User: How can a nanobody grip a surface where greasy and aromatic side chains lie among hydroxyls and charges? The target is a Fis family transcriptional regulator from Catenovulum.

Target: MNKKQIKKTEKQIIEQLTKVCHLALAQIEGFVWLTHKVNYDQLQSSLIVICVFDTQASASQAQLKQQQITLKDWIVEHLKTVNICLNKPDKQIKLDNEQACEKQHQGNWHARISQL

Starting nanobody: QVQLVESGGGLVQAGGSLRLSCAASGSTVGFLFVGWYRQAPGKQRDFLAVIGFGDRTYYADSVKGRFTISRDNAKNTAYLQMNSLKVEDTAVYYCAASLIGPVDMAYWGQGTQVTVSS

Reply: It must cover the nonpolar patches while finding partners for buried polar groups. All structures and outcomes here are computed predictions, with nothing measured in a lab. Numbering is sequential along each chain, without an antibody scheme.

Initially, the binder's CDR3 loop sets I100 against target I14, L17, T18, C21 and L34. In CDR1, F33 meets target W33, and in CDR2, R56 forms a salt bridge with target E98.

User: Round one swaps F53->K and D55->G in the binder. F53 touches target V32 and D54; D55 has no stable partner. Does the variant hold on as well as before?

Reply: Yes, and far better, by prediction. Neither new residue makes a lasting contact, but binder F47, Y58 and D104 gain packing against target H110, G107 and T35, respectively. Binder I100 leaves target I14, and D104 no longer sits near target E10. Reduced charge repulsion may help, though local contacts don't explain the gain. This becomes the template, the design that further swaps build on.

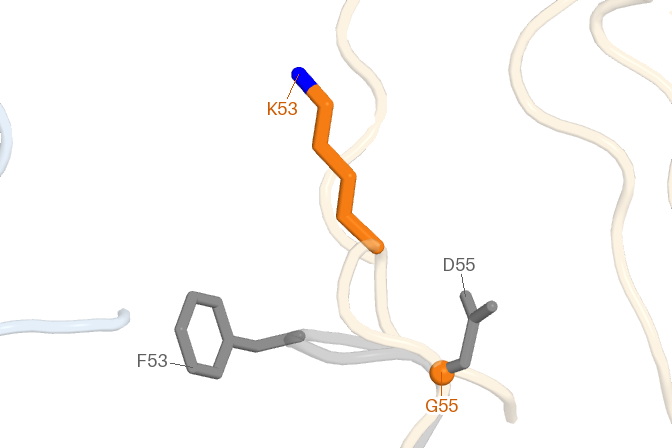
F53->K and D55->G, with the old binder overlaid on the new pose, old side chains gray and new orange; target residues, otherwise blue, are too distant to appear. Each close-up shows one of several predicted models, with close polar atoms joined by dashes; the discussion ignores those that don't recur across predictions.

User: Is binding better after V34->M, G101->T, D104->T and A106->D, or not? V34 has no steady contact, G101 pairs backbones with target L34, D104 hydrogen-bonds to target T35 and H36, and A106 grazes target I14.

Reply: Better, yes, as modelled. T101 now hydrogen-bonds to target T35, D106 rests against target I14, and M34 and T104 lack steady partners. Binder Y58 trades target G107 and N108 for hydrogen bonds to W33 and E98, while binder F47 leaves target H110. The new hydrogen bonds plausibly help, though no single swap can be credited. All four join the template.

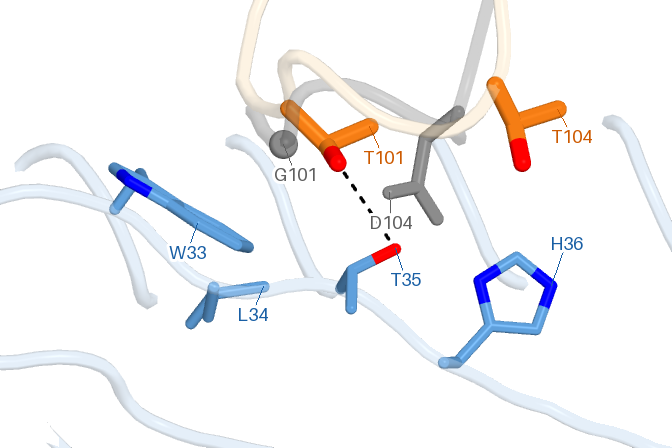
G101->T and D104->T beside target W33, L34, T35 and H36.

User: Do F33->D, L99->F, I100->L and T101->S strengthen binding? On the target, F33 touches W33, L99 touches T18, I100 meets L17, T18 and C21, and T101 bonds to T35.

Reply: No, predicted binding gets far weaker, with no reliable bound arrangement. Putting a carboxylate where a ring meets tryptophan may be costly.

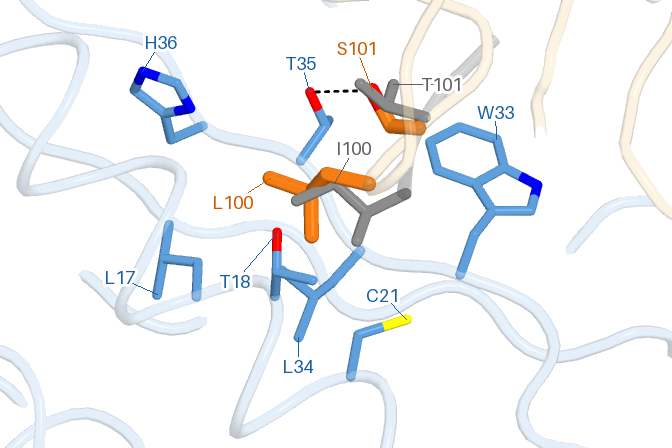
I100->L and T101->S near target L17, T18, C21 and T35.

User: Do R56->N, I100->L, V103->I and D106->E improve complementarity? R56 pairs with target E98, I100 sits on the target helix bearing C21, V103 touches target W33, H110 and I113, and D106 meets target I14.

Reply: No, modelled binding worsens greatly. N56 loses the salt bridge, L100 meets target C21 and L34, I103 meets target T35 and H110, and E106 keeps target I14. Binder L32 gains target L25, but T101 loses target T35. The lost charge pair and shifted packing probably both matter.

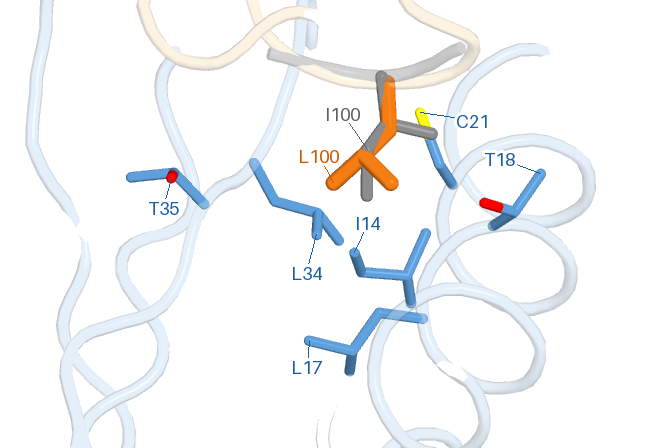
I100->L among target L17, T18, C21 and L34.

User: Is the interaction likely to be reinforced by F33->R, Y58->R, L99->S and D106->T? F33, L99 and D106 touch target W33, T18 and I14, respectively; Y58 engages target W33, E98 and W109.

Reply: No, it is predicted to be badly undermined. The binder sits differently, with R33 and R58 forming salt bridges to target E98 and E102. S99 only brushes the target, and T106 has no stable contact. New charge pairs apparently cannot replace the earlier fit.

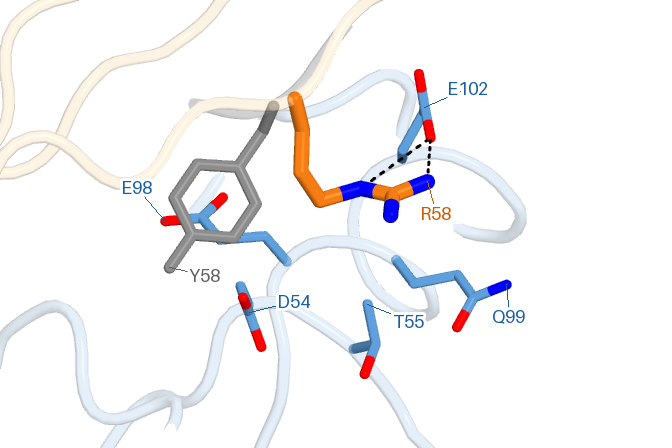
Y58->R near target D54, E98, Q99 and E102, with the old binder overlaid on the new pose.

User: F33, Y58 and V103 all contact target W33, while I100 lies on the target helix. F33->Y, Y58->L, I100->L and V103->I would impair recognition. True?

Reply: True, computed recognition is severely impaired, and the binder's placement is uncertain. Leucine cannot make tyrosine's side-chain hydrogen bonds, which may contribute.

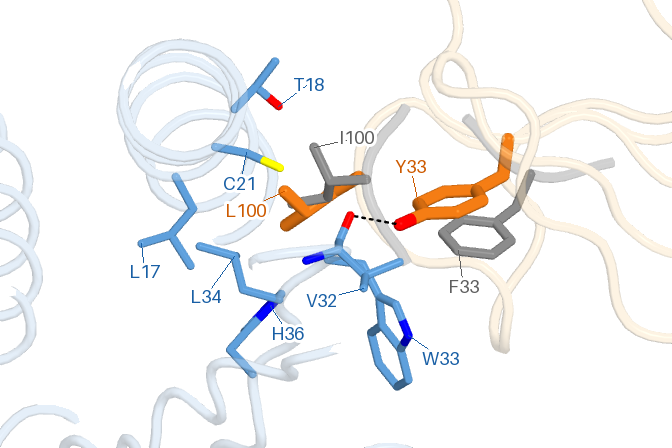
I100->L and F33->Y near target L17, T18, C21 and W33.

User: With L32->I and F33->Y, does the binder hold on as well? L32 skims target C21, L25, V32 and W33, and F33 leans on that same tryptophan.

Reply: No, it is expected to hold far less well, and no dependable pose emerges. Both swaps are conservative, so this stretch may have little room for altered branching or an added hydroxyl.

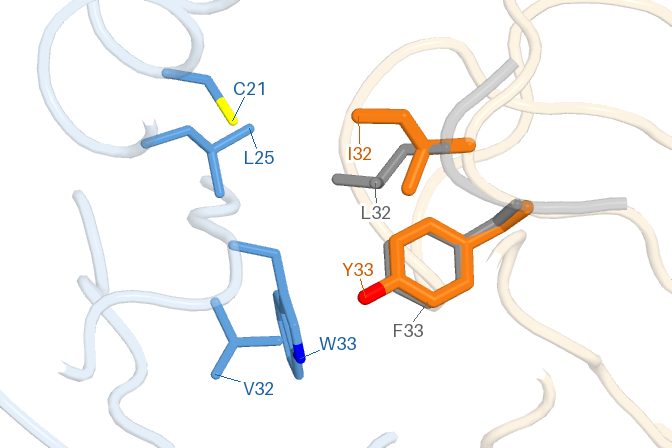
L32->I and F33->Y beside target C21, L25, V32 and W33.

User: Is binding better after R56->K and D106->G, or not? R56 bridges to target E98, and D106 touches target I14.

Reply: Not better; the prediction is worse. K56 still touches target E98 but without the salt bridge, and G106 loses target I14. Either loss could be responsible; arginine's broad charged group may reach the carboxylate more easily than lysine's amine.

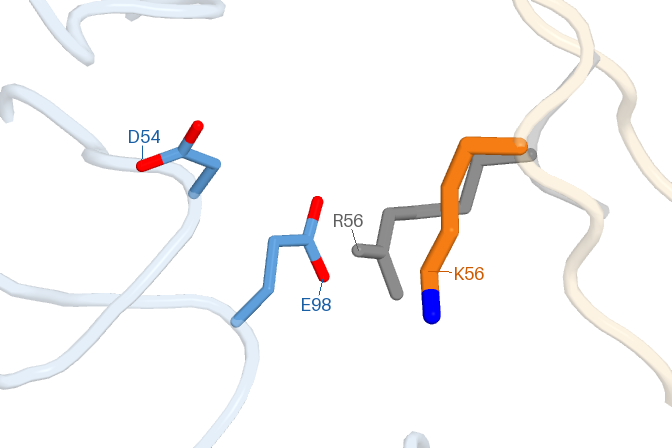
R56->K beside target D54 and E98.

User: Do F33->Y and V103->A strengthen binding? Both old residues touch target W33, and V103 also reaches target H110 and I113.

Reply: No, computed binding gets much weaker, leaving no trustworthy contacts. Alanine may leave a gap, but F33->Y appears in other poor variants too.

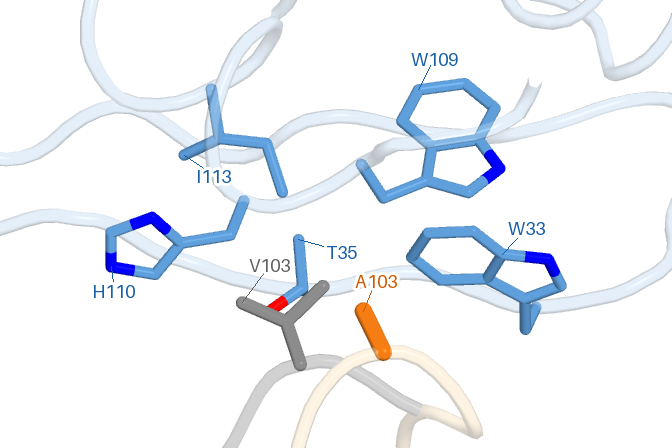
V103->A near target W33, W109, H110 and I113.

User: Do L32->Y and D106->F improve complementarity? L32 lightly contacts the patch around target L25, and D106 meets target I14.

Reply: No, predicted binding worsens sharply, without a settled pose. The rings may be too bulky here.

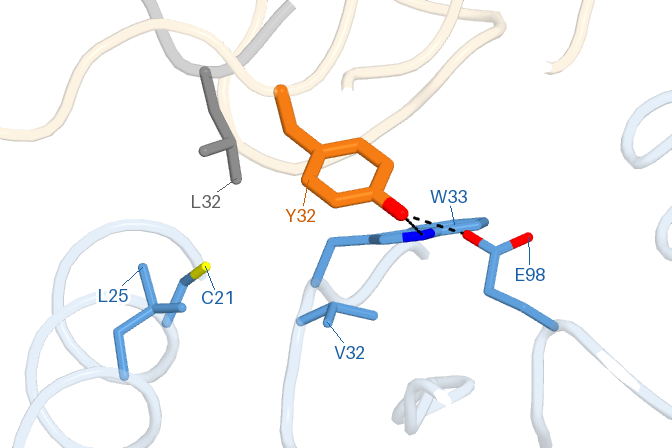
L32->Y near target C21, L25, V32 and W33.

User: Are R56->Y, I100->S, T101->L and P102->F likely to reinforce the interaction? In order, the old residues contact the target's E98, helix around T18, T35 and W33.

Reply: No, it is expected to be greatly undermined, and the new contacts are uncertain. Losing a charge, a nonpolar anchor, a hydrogen bond and proline's rigidity together is probably too much.

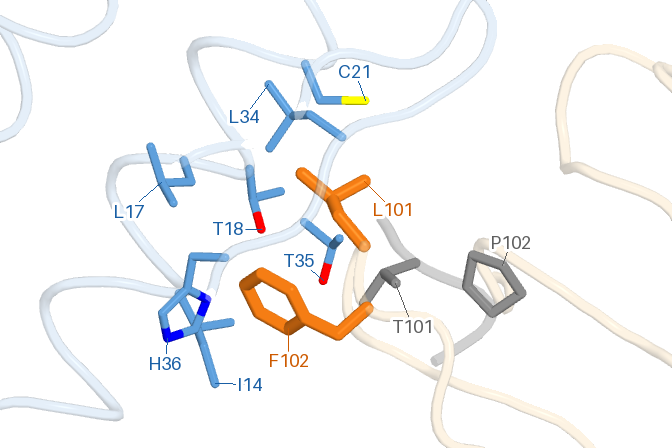
T101->L and P102->F near target L34, T35 and H36.

User: I100 nestles against target L17, T18 and C21, and T101 bonds to target T35. I100->W and T101->L would impair recognition. True?

Reply: True, modelled recognition suffers heavily, with no convincing placement. Tryptophan may overfill the space, and leucine lacks threonine's hydroxyl.

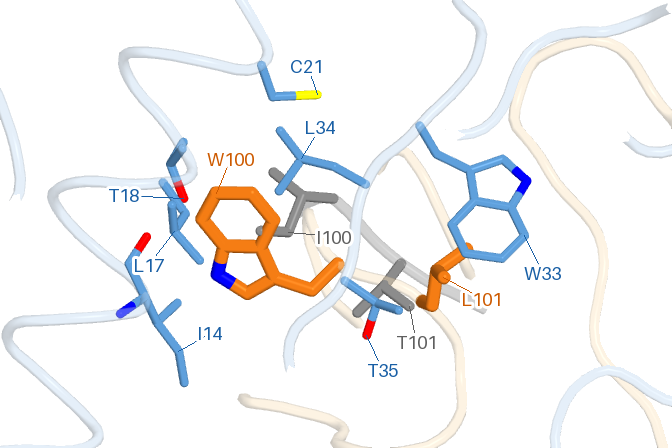
I100->W and T101->L overlaid on the earlier design's pose, near target L17, T18, C21 and T35.

User: Does a variant with L32->F, R56->K, L99->I and V103->P hold on as well? On the target, L32 skims the L25 patch, R56 pairs with E98, L99 meets T18, and V103 touches W33, H110 and I113.

Reply: No, its predicted hold is far poorer and its pose unresolved. Proline might distort CDR3, and lysine may again forfeit the salt bridge.

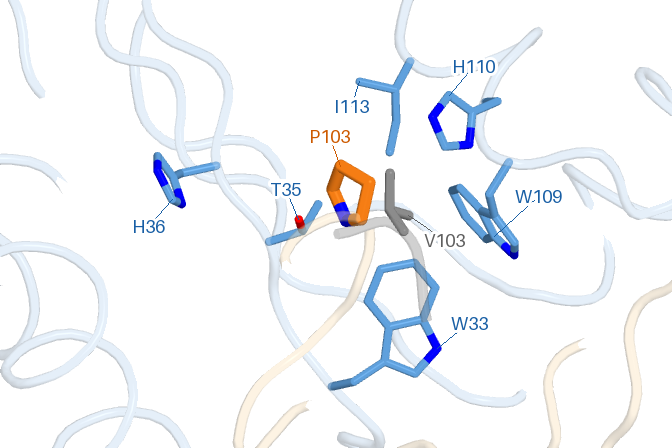
V103->P overlaid on the earlier design's pose, near target W33, H110 and I113.

User: Is binding better after L32->K and Y58->I, or not? L32 borders nonpolar target residues, and Y58 hydrogen-bonds to target W33 and E98.

Reply: Not better. It is computed to be far worse, with no clear bound geometry. Likely costs are a charge beside a greasy patch and the missing tyrosine hydroxyl.

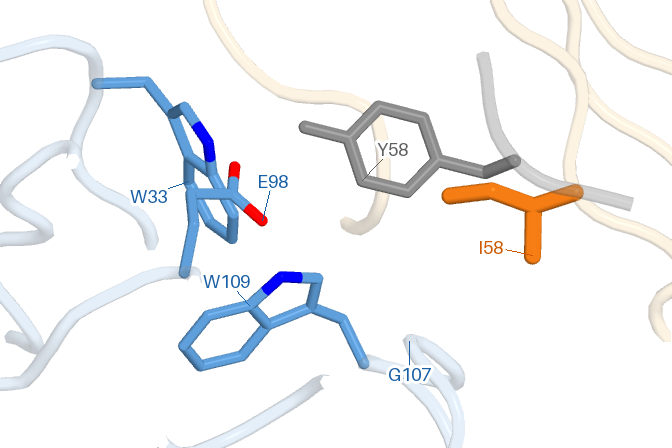
Y58->I beside target W33, E98, G107 and W109.

User: Do F33->L, Y58->I, T101->R and P102->S strengthen binding? T101 bonds to target T35, and the other three contact target W33.

Reply: No, expected binding gets far weaker, and the binder cannot be placed reliably. Changing three of that tryptophan's partners plausibly dismantles the fit around it.

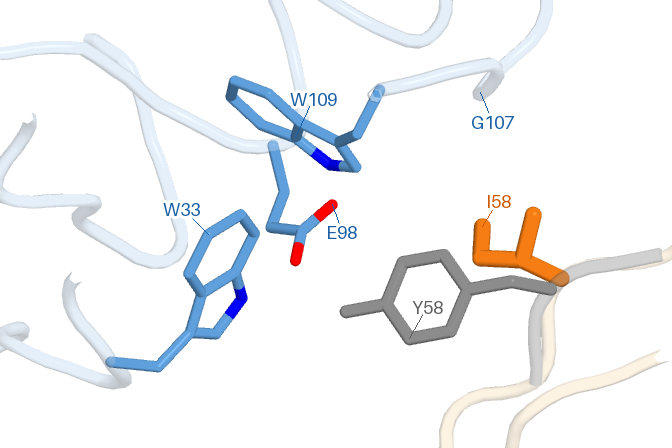
Y58->I overlaid on the earlier design's pose, near target W33, E98 and W109.

User: Do F33->L and I100->V improve complementarity? F33 lies against target W33, and I100 against target L17, T18 and C21.

Reply: No, modelled binding worsens greatly, with no credible pose. Both replacements are nonpolar but smaller, suggesting that shape matters as well as greasiness.

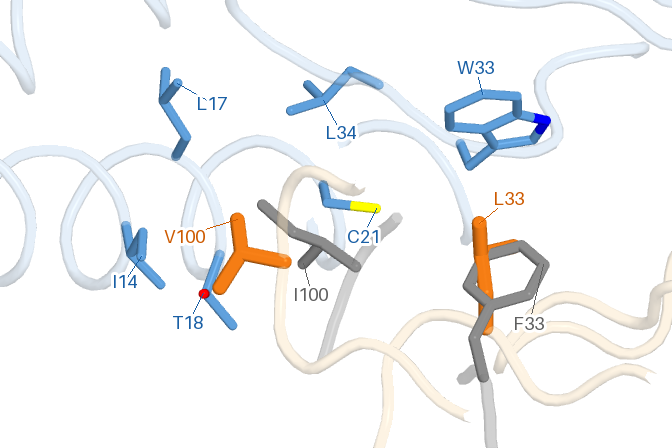
I100->V and F33->L near target L17, T18, C21 and W33.

User: Which design comes out best, and what does this target want?

Reply: The template from round two, predicted to bind far better than the start. It carries V34->M, F53->K, D55->G, G101->T, D104->T and A106->D.

Final sequence: QVQLVESGGGLVQAGGSLRLSCAASGSTVGFLFMGWYRQAPGKQRDFLAVIGKGGRTYYADSVKGRFTISRDNAKNTAYLQMNSLKVEDTAVYYCAASLITPVTMDYWGQGTQVTVSS

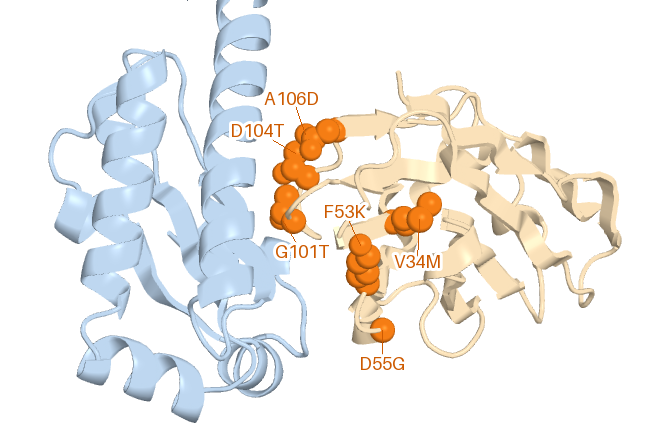
The whole final complex, target pale blue and binder pale orange, with side chains that differ from the start as orange spheres.

The predictions favor close nonpolar packing around target W33, supplied by the binder's aromatic F33, rigid P102 and compact V103, which also meets target H110 and I113. Along the target helix, they favor aliphatic L99 and I100, with binder D106 against target I14. The preferred polar partners are binder R56 for target E98, binder Y58 for target W33 and E98, and binder T101 for target T35. Binder positions 53, 55 and 104 need no steady contact in this design.

Every round combines swaps, so individual preferences remain inferences. Still, the predictions argue against replacing binder L32, reshaping F33, I100 or V103 even conservatively, or giving up the arginine at 56 or the hydroxyls at 58 and 101.